The target was a carboxypeptidase regulatory-like domain-containing protein from Cytophagia: MKKLFLLVIVILLSHNVQAQKQGIRGKITWSSGNQMPGPDKKSSTTKGIKRKIFIYEVATLEQVVQEEGFYKNINTKLVKEAKSCRNGRFRIKLPVGTYSVFVQESKGLWANLFDGKGQINAVQINNSTWTELNMNVNYMAAY

The starting design was a 65-residue minibinder: EHYEYAGIVKIDDKEYMIAYKDGYWYVFEAIRKGNKIKKLEKVKEKESDDSFKNLNPLKLFKKIL

Modelled complex:
């Protein structure tokens, strides 16, 4: 009787071993110069960069004011600010939910990927899952 | 070639780059290897007019196609 009760308590306590951890991870890269595939590759650069990252509750194109690809007003809730490392990698914990992710640039917040629903650089975060999100800042690139 | 870049629209596991040059709007299918665009294949082009002003990338995509 006592041994079974103690065993049940230990089993119940051990089920809380891992705190839930989820969010986004990936790399921010910078691209400039001629990015067209071909023999003239020495005129192009792509590298990992350190940048501020701003994470909002998911935003559609109807919920923002943008000028030339830079966002001046995002009409959803700011959830978190973070930074990538010097090599561009980042790992950011987030609650379960759907978010729009922006990179801070000198002219404003930047993102250039949209889905068919008009969601801006959207990512879904599920329980205990790391979601890969790579961001290429390329407004100075030529194609 | 120097295109003004409006954004990328991802639909049905394909990525489309919306770009502008010399009075024309373009949709390219963007083909990636890793994080880099390896190839741009032109899907459609359309001569720009005043109806293209102030359209977001998704509306541009639909209007060009």
């Amino acid at each position: 009787m006592k041994k079974l009760f103690l065993l049940v308590i230990v089993i119940l306590l051990s089920h809380n071993v891992q705190a839930q951890k989820q969010g986004i991870r990936g790399k921010i890269t910078w691209s400039s110069g001629n990015q067209m595939p071909g023999p003239d590759k020495k005129s192009s650069t792509t590298k990992g960069i350190k940048r501020k990252i701003f994470i909002y509750e998911v935003a559609t194109l109807e919920q923002v004011v943008q000028e030339e690809g830079f966002y001046k007003n995002i009409n959803t809730k700011l959830v978190k600010e973070a930074k990538s490392c010097r090599n561009g990698r980042f790992r950011i914990k987030l609650p379960v939910g759907t978010y729009s992710v922006f990179v801070q640039e000198s002219k404003g917040l930047w993102a250039n990927l949209f889905d068919g629903k008009g969601q801006i650089n959207a990512v879904q975060i599920n329980n205990s899952t790391w979601t890969e999100l790579n961001m290429n800042v390329n407004y100075m690139a030529a194609y | 070639e120097h295109y003004e870049y409006a954004g990328i629209v991802k639909i049905d596991d394909k990525e489309y780059m919306i770009a502008y040059k010399d009075g024309y709007w373009y949709v390219f299918e963007a083909i990636r290897k890793g994080n880099k665009i390896k190839k741009l294949e032109k899907v459609k082009e359309k001569e720009s007019d005043d109806s293209f002003k102030n359209l977001n990338p998704l509306k541009l995509f639909k209007k060009i196609l």

The binder's first strand ran along a target loop from Asn112 to Gly116, making backbone hydrogen bonds. Other binder residues leaned on the target's terminal Tyr143 and reached toward its Leu61 and Asn134. All structures here were computed rather than measured, so read every effect on binding as a prediction.

## Step 1: Position 56

Binder Asn56, in a loop against the target's Leu61, became Asp. From what the model said, this likely diminished binding greatly. The variant could not be placed reliably, leaving the cause unclear, and it was dropped.

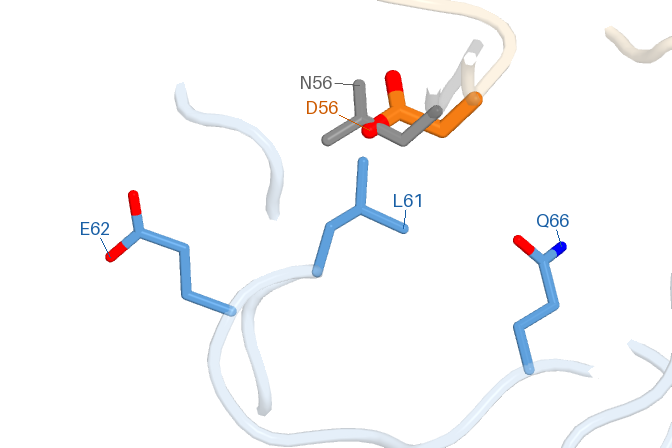
Asn56 to Asp near target Leu61, Glu62 and Gln66, with the old side chain gray, the new one orange and target residues blue. Here and below, any dashes link polar atoms that lie close in one sampled model; the discussion ignores those that don't recur across predictions.

## Step 2: Positions 2, 3 and 56

This step combined His2 to Lys, Tyr3 to Phe and Asn56 to Ser. The old residues touched the target's Ala142, Tyr143 and Leu61, respectively. The predicted outcome, against the starting design, was a loss. With no trustworthy pose, no single swap could be blamed.

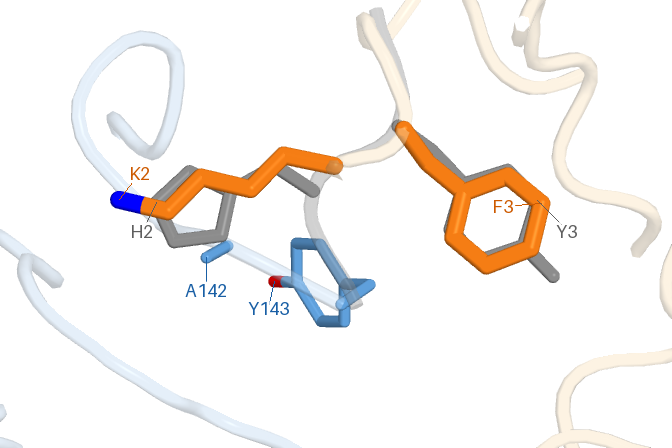
Tyr3 to Phe and His2 to Lys, overlaid on the earlier pose near target Ala142 and Tyr143.

## Step 3: Positions 2, 9 and 11

Next came His2 to Asp, Val9 to His and Ile11 to Met, at positions that met the target's Ala142, grazed its Phe114 and rested on its Gly116. Modeled binding was badly impaired. The pose was too uncertain to explain why.

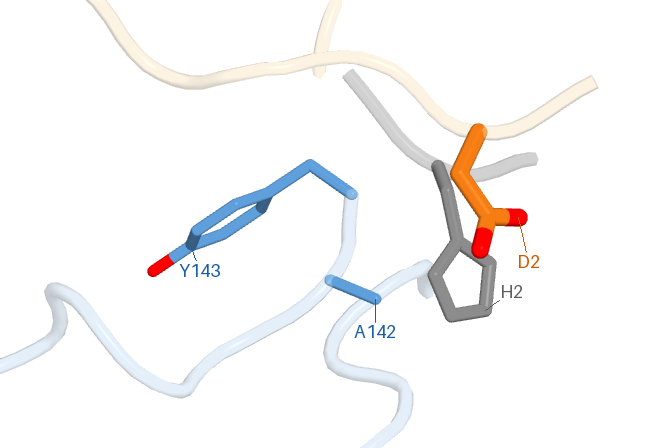
His2 to Asp, overlaid on the earlier pose near target Ala142 and Tyr143.

## Step 4: Positions 9, 10 and 37

The swaps were Val9 to Asn, Lys10 to Asp and Ile37 to Val. Val9 brushed the target's Phe114, Lys10 shared a backbone hydrogen bond with it, and Ile37 touched target Tyr143. Introducing them sharply lowered predicted affinity, and no dependable pose emerged. Asn and Asp both favor strands poorly, so the first strand may have suffered.

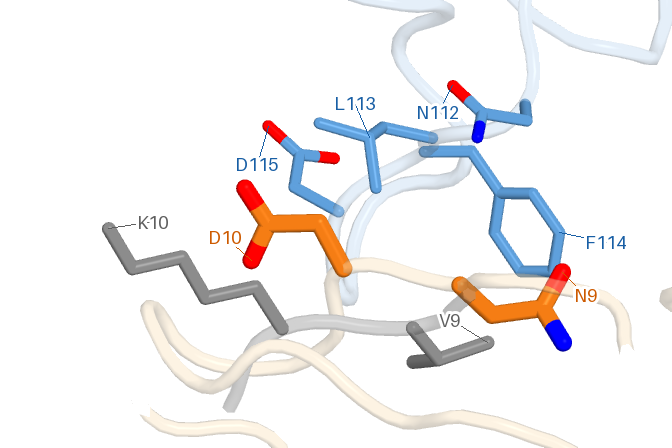
Lys10 to Asp and Val9 to Asn beside target Asn112 through Asp115.

## Step 5: Position 5

Tyr5 to Asp changed a first-strand residue that hydrogen-bonded to the target's Asn112 and lay against both it and Asn138. The prediction was strongly favorable, making this the best design so far. Asp5 formed a hydrogen bond to target Asn138. A compact carboxylate probably suited these polar amides better than a bulky ring.

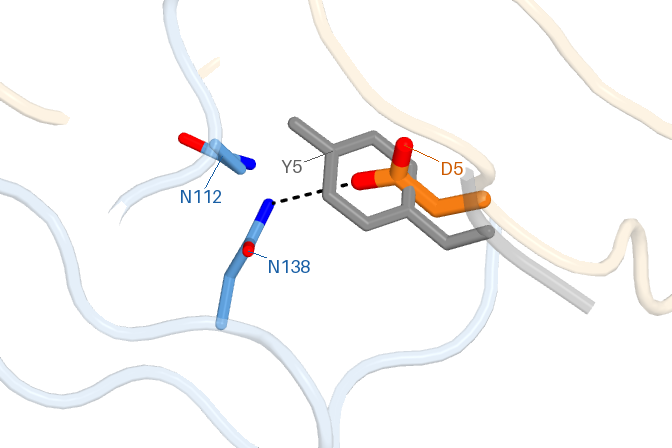
Tyr5 to Asp with target Asn112 and Asn138.

## Step 6: Position 8

Ile8 to Gln altered a residue that touched the target's Leu113 and paired its backbone with Asn112 and Phe114. The model said this likely enhanced binding, and it was carried forward with Asp5. Gln8 kept the pairing but gave up the Leu113 contact, while binder Asn35 gained a hydrogen bond to the backbone of target Met135. The benefit may have come from a subtle shift in how the binder sat.

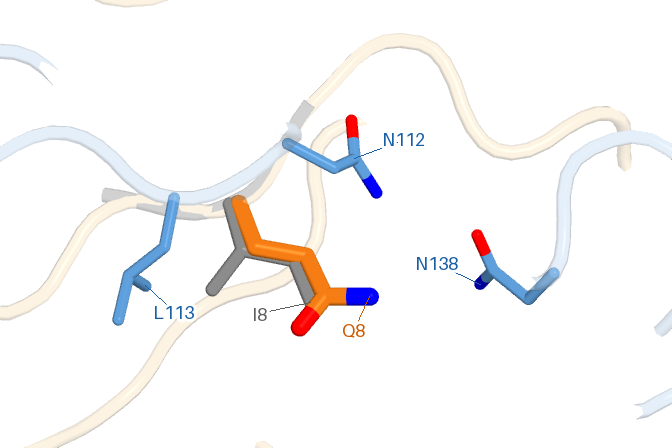
Ile8 to Gln near target Asn112, Leu113 and Asn138.

## Step 7: Position 3

Tyr3 to Phe was tried alone. Tyr3 lay against the target's Tyr143 and by now also shared a backbone hydrogen bond with it. Compared with the best design so far, the computed outcome was a loss. Phe3 kept both interactions, though binder Leu40 slipped off target Pro37 and Gln8 met target Leu113. The contacts did not explain why the hydroxyl mattered.

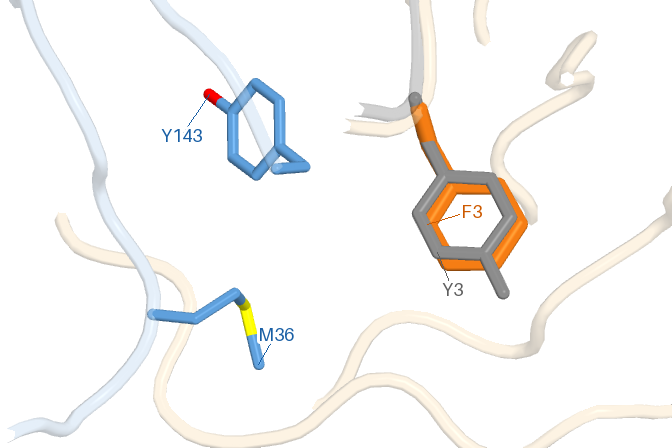
Tyr3 to Phe near target Met36 and Tyr143.

## Step 8: Position 59

Lys59 to Glu reversed a charge on the binder's helix, at a position with no lasting hold on the target. Predicted binding was preserved. Glu59 found no partner either, which probably explained the indifference, and Lys stayed.

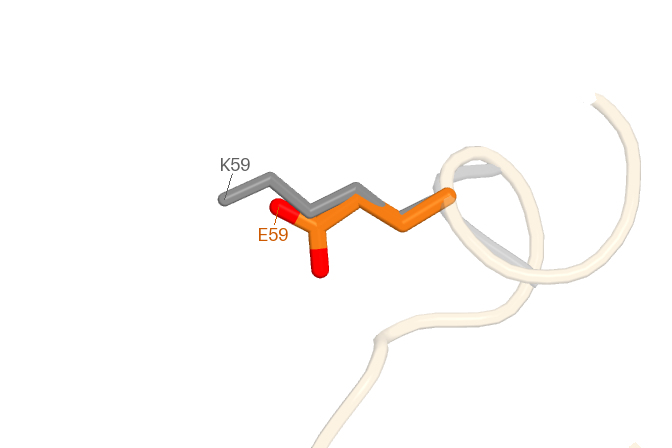
Lys59 to Glu, with no target residue close enough to draw.

## Step 9: Positions 3, 11 and 40

Tyr3 to Phe returned with Ile11 to Glu and Leu40 to Met. Tyr3 engaged the target's Tyr143, Ile11 its Gly116, and Leu40 its Met36 and Pro37. Introducing the trio lowered expected affinity a great deal.

Phe3 and Glu11 only skimmed their partners, and Met40 kept just Met36. Binder Asn35 lost hydrogen bonds to target Lys27 and Thr29, and Asp5 left target Tyr143. New contacts with target Leu113 apparently could not offset this widespread loosening.

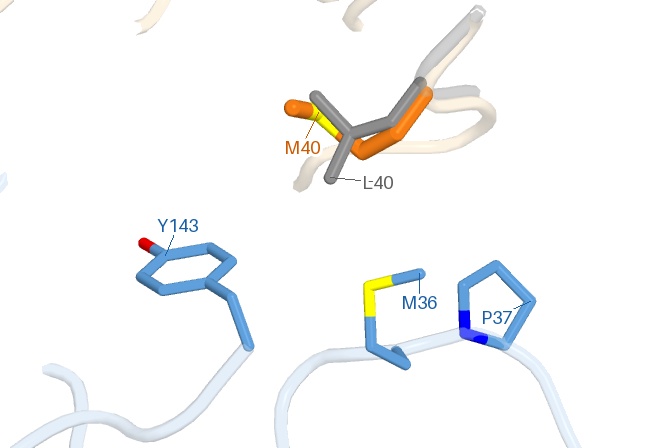
Leu40 to Met near target Met36, Pro37 and Tyr143.

## Step 10: Position 48

Ser48 to Ala changed a binder loop residue that made no regular contact with the target. The model saw essentially no effect. Ala48 also stayed clear of the interface, and the swap was set aside.

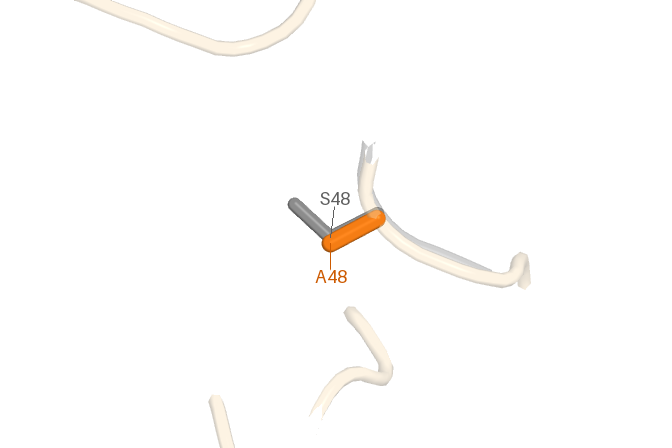
Ser48 to Ala, with no target residue in drawing range.

## Step 11: Position 56

Asn56 to Asp was retried, now alongside Asp5 and Gln8, with Asn56 still against the target's Leu61. From what the model said, it likely had no effect on binding, and it was not kept. Asp56 held the same contact, and Gln8 touched target Leu113. Perhaps the improved interface could absorb a change that had unsettled the starting design.

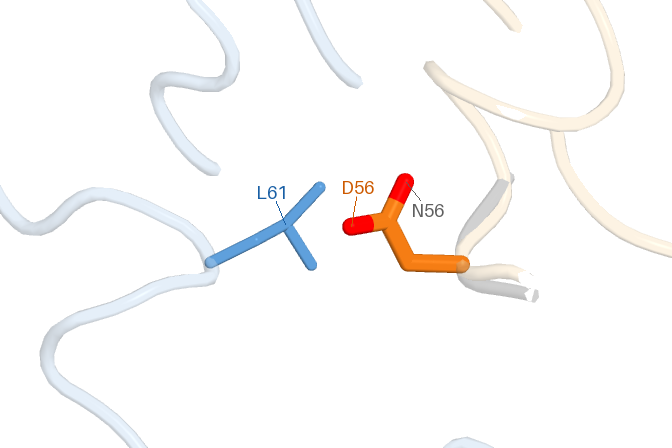
Asn56 to Asp beside target Leu61.

## Step 12: Position 57

Pro57 to Tyr replaced a residue at the start of the binder's helix that nestled against the target's Phe114. The predicted outcome was a heavy loss, with no credible pose. Proline's small, rigid ring may have both started the helix and fitted the space in a way tyrosine could not.

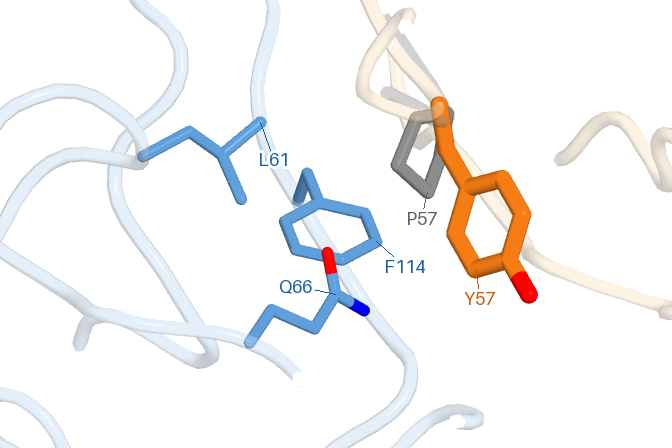
Pro57 to Tyr near target Leu61, Gln66 and Phe114.

## Step 13: Positions 6, 48 and 62

Ala6 to Lys came with Ser48 to Ala and Lys62 to Tyr. Ala6 grazed the target's Asn112, while the others had no consistent partner. Modeled binding was improved, and all three entered the best design so far.

Lys6 formed a salt bridge with target Glu68, and binder Pro57 gained contact with target Leu61. Ala48 and Tyr62 stayed off the interface. The charge pair was a plausible cause, though Lys6 was never tested alone.

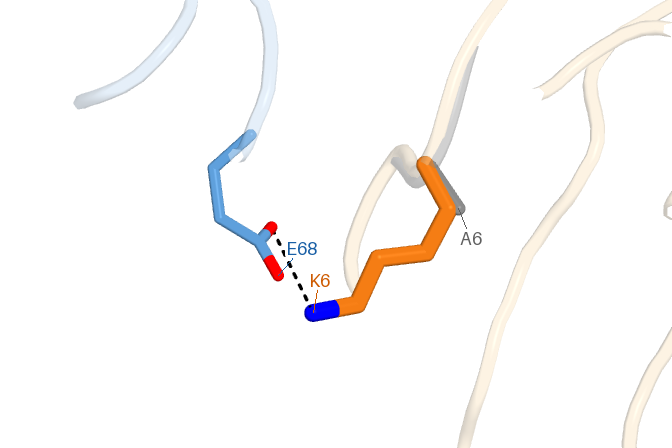
Ala6 to Lys with target Glu68.

## Step 14: Position 10

Lys10 to Ala trimmed a residue whose backbone bonded to that of the target's Phe114. Introducing it left predicted affinity about level. The hydrogen bond survived, suggesting that the main chain did the work here. Lys10 was retained.

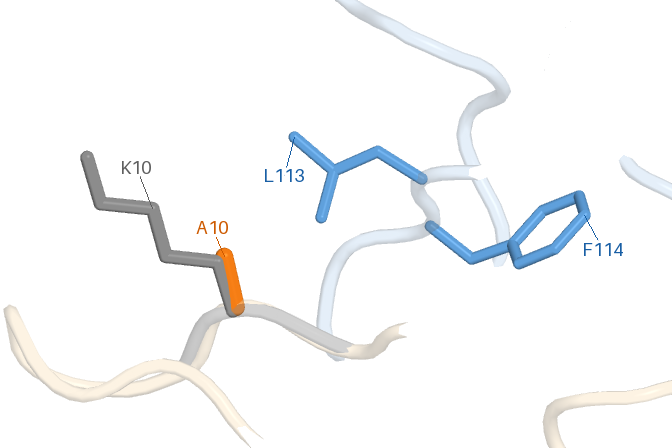
Lys10 to Ala beside target Leu113 and Phe114.

## Step 15: Positions 8, 58 and 59

The swaps were Gln8 to Met, Leu58 to Tyr and Lys59 to Ala. Gln8 paired with the target's Asn112 and Phe114, Leu58 touched its Gly116, and Lys59 brushed its Glu62. The prediction was strongly unfavorable.

Met8 added contact with target Asn112 and Leu113. Tyr58 spread over target Gly116 through Gly118, hydrogen-bonding to the Gly116 backbone, while Ala59 had no partner. But the Lys6 salt bridge vanished, along with Asp5's hydrogen bond to target Asn112 and Lys36's contact with target Thr46. The extra bulk may have nudged the binder out of position.

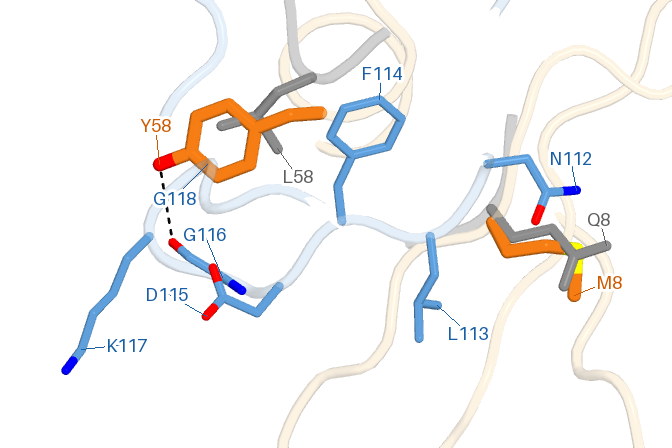
Leu58 to Tyr and Gln8 to Met along target Asn112 through Gly118.

## Step 16: Positions 35, 40 and 57

This step joined Asn35 to His, Leu40 to Asn and Pro57 to Ile. Asn35 hydrogen-bonded to the target's Thr29 and the backbones of its Lys27 and Met135. Leu40 touched target Pro37 and Tyr143, and Pro57 touched target Leu61 and Phe114. The model said binding was likely much diminished, and it offered no reliable pose. Disturbing a polar network and nonpolar patches together was probably too much.

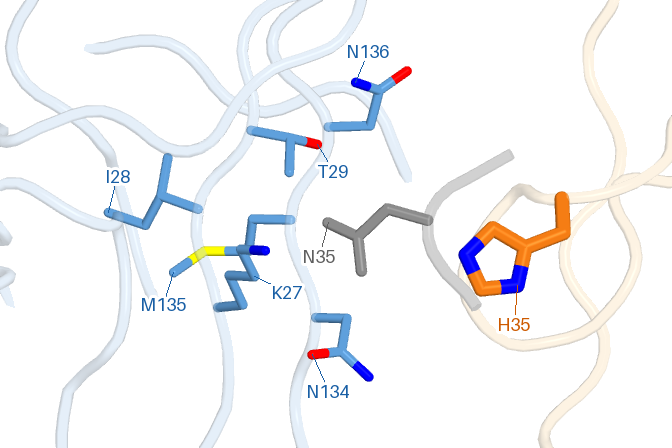
Asn35 to His, overlaid on the earlier pose near target Lys27, Thr29, Asn134 and Met135.

## Step 17: Position 9

Val9 to Tyr enlarged a first-strand residue that lightly touched the target's Leu113 and Phe114. Against the best design so far, the computed outcome was a large loss. Tyr9 pressed against Phe114, but binder Asn35 lost its hydrogen bonds to the target's backbone. The ring may have levered the binder away from those partners.

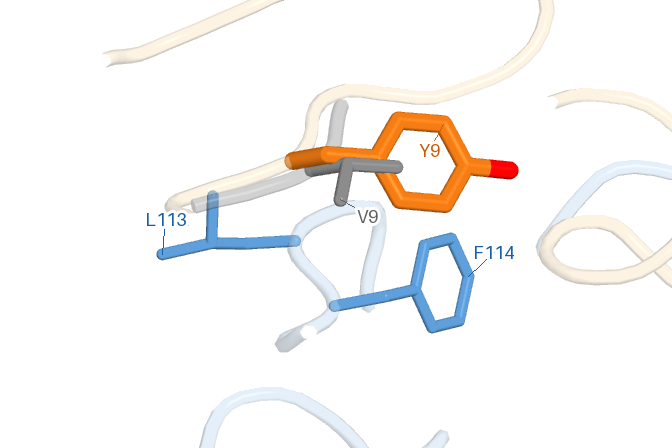
Val9 to Tyr beside target Leu113 and Phe114.

## What this target wants

The best design overall came from step 13, and its sequence was: EHYEDKGQVKIDDKEYMIAYKDGYWYVFEAIRKGNKIKKLEKVKEKEADDSFKNLNPLKLFYKIL

It carried Tyr5 to Asp, Ala6 to Lys, Ile8 to Gln, Ser48 to Ala and Lys62 to Tyr. Its interface was modeled with confidence, and its predicted binding far exceeded that of the start.

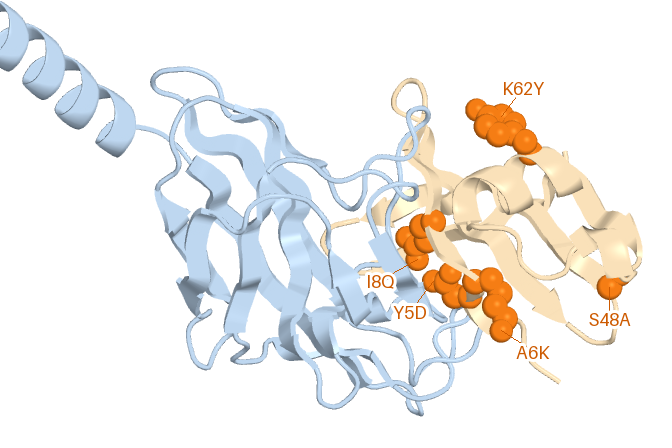
The final complex, with the target pale blue, the binder pale orange and the changed side chains as orange spheres.

The predictions favored a strand paired through positions 8 and 10 with the backbone of target Asn112 and Phe114. They preferred polar side chains along it: Asp5 for the target's Asn112 and Asn138, Gln at 8 and, less certainly, Lys6 for target Glu68. Position 10 tolerated Ala, and single swaps at 48 and 59 made little difference.

Around that strand, the best models kept Tyr3 and Leu40 against target Tyr143, Pro57 against target Leu61 and Phe114, and Ile11 and Leu58 by target Gly116. Asn35 hydrogen-bonded to target Lys27, Thr29 and Met135. Of these binder residues, only Tyr3 and Pro57 were tested alone.

The predictions argued against Phe at position 3, against Tyr at 5, 9 or 57, and against adding local contact at the expense of polar links elsewhere.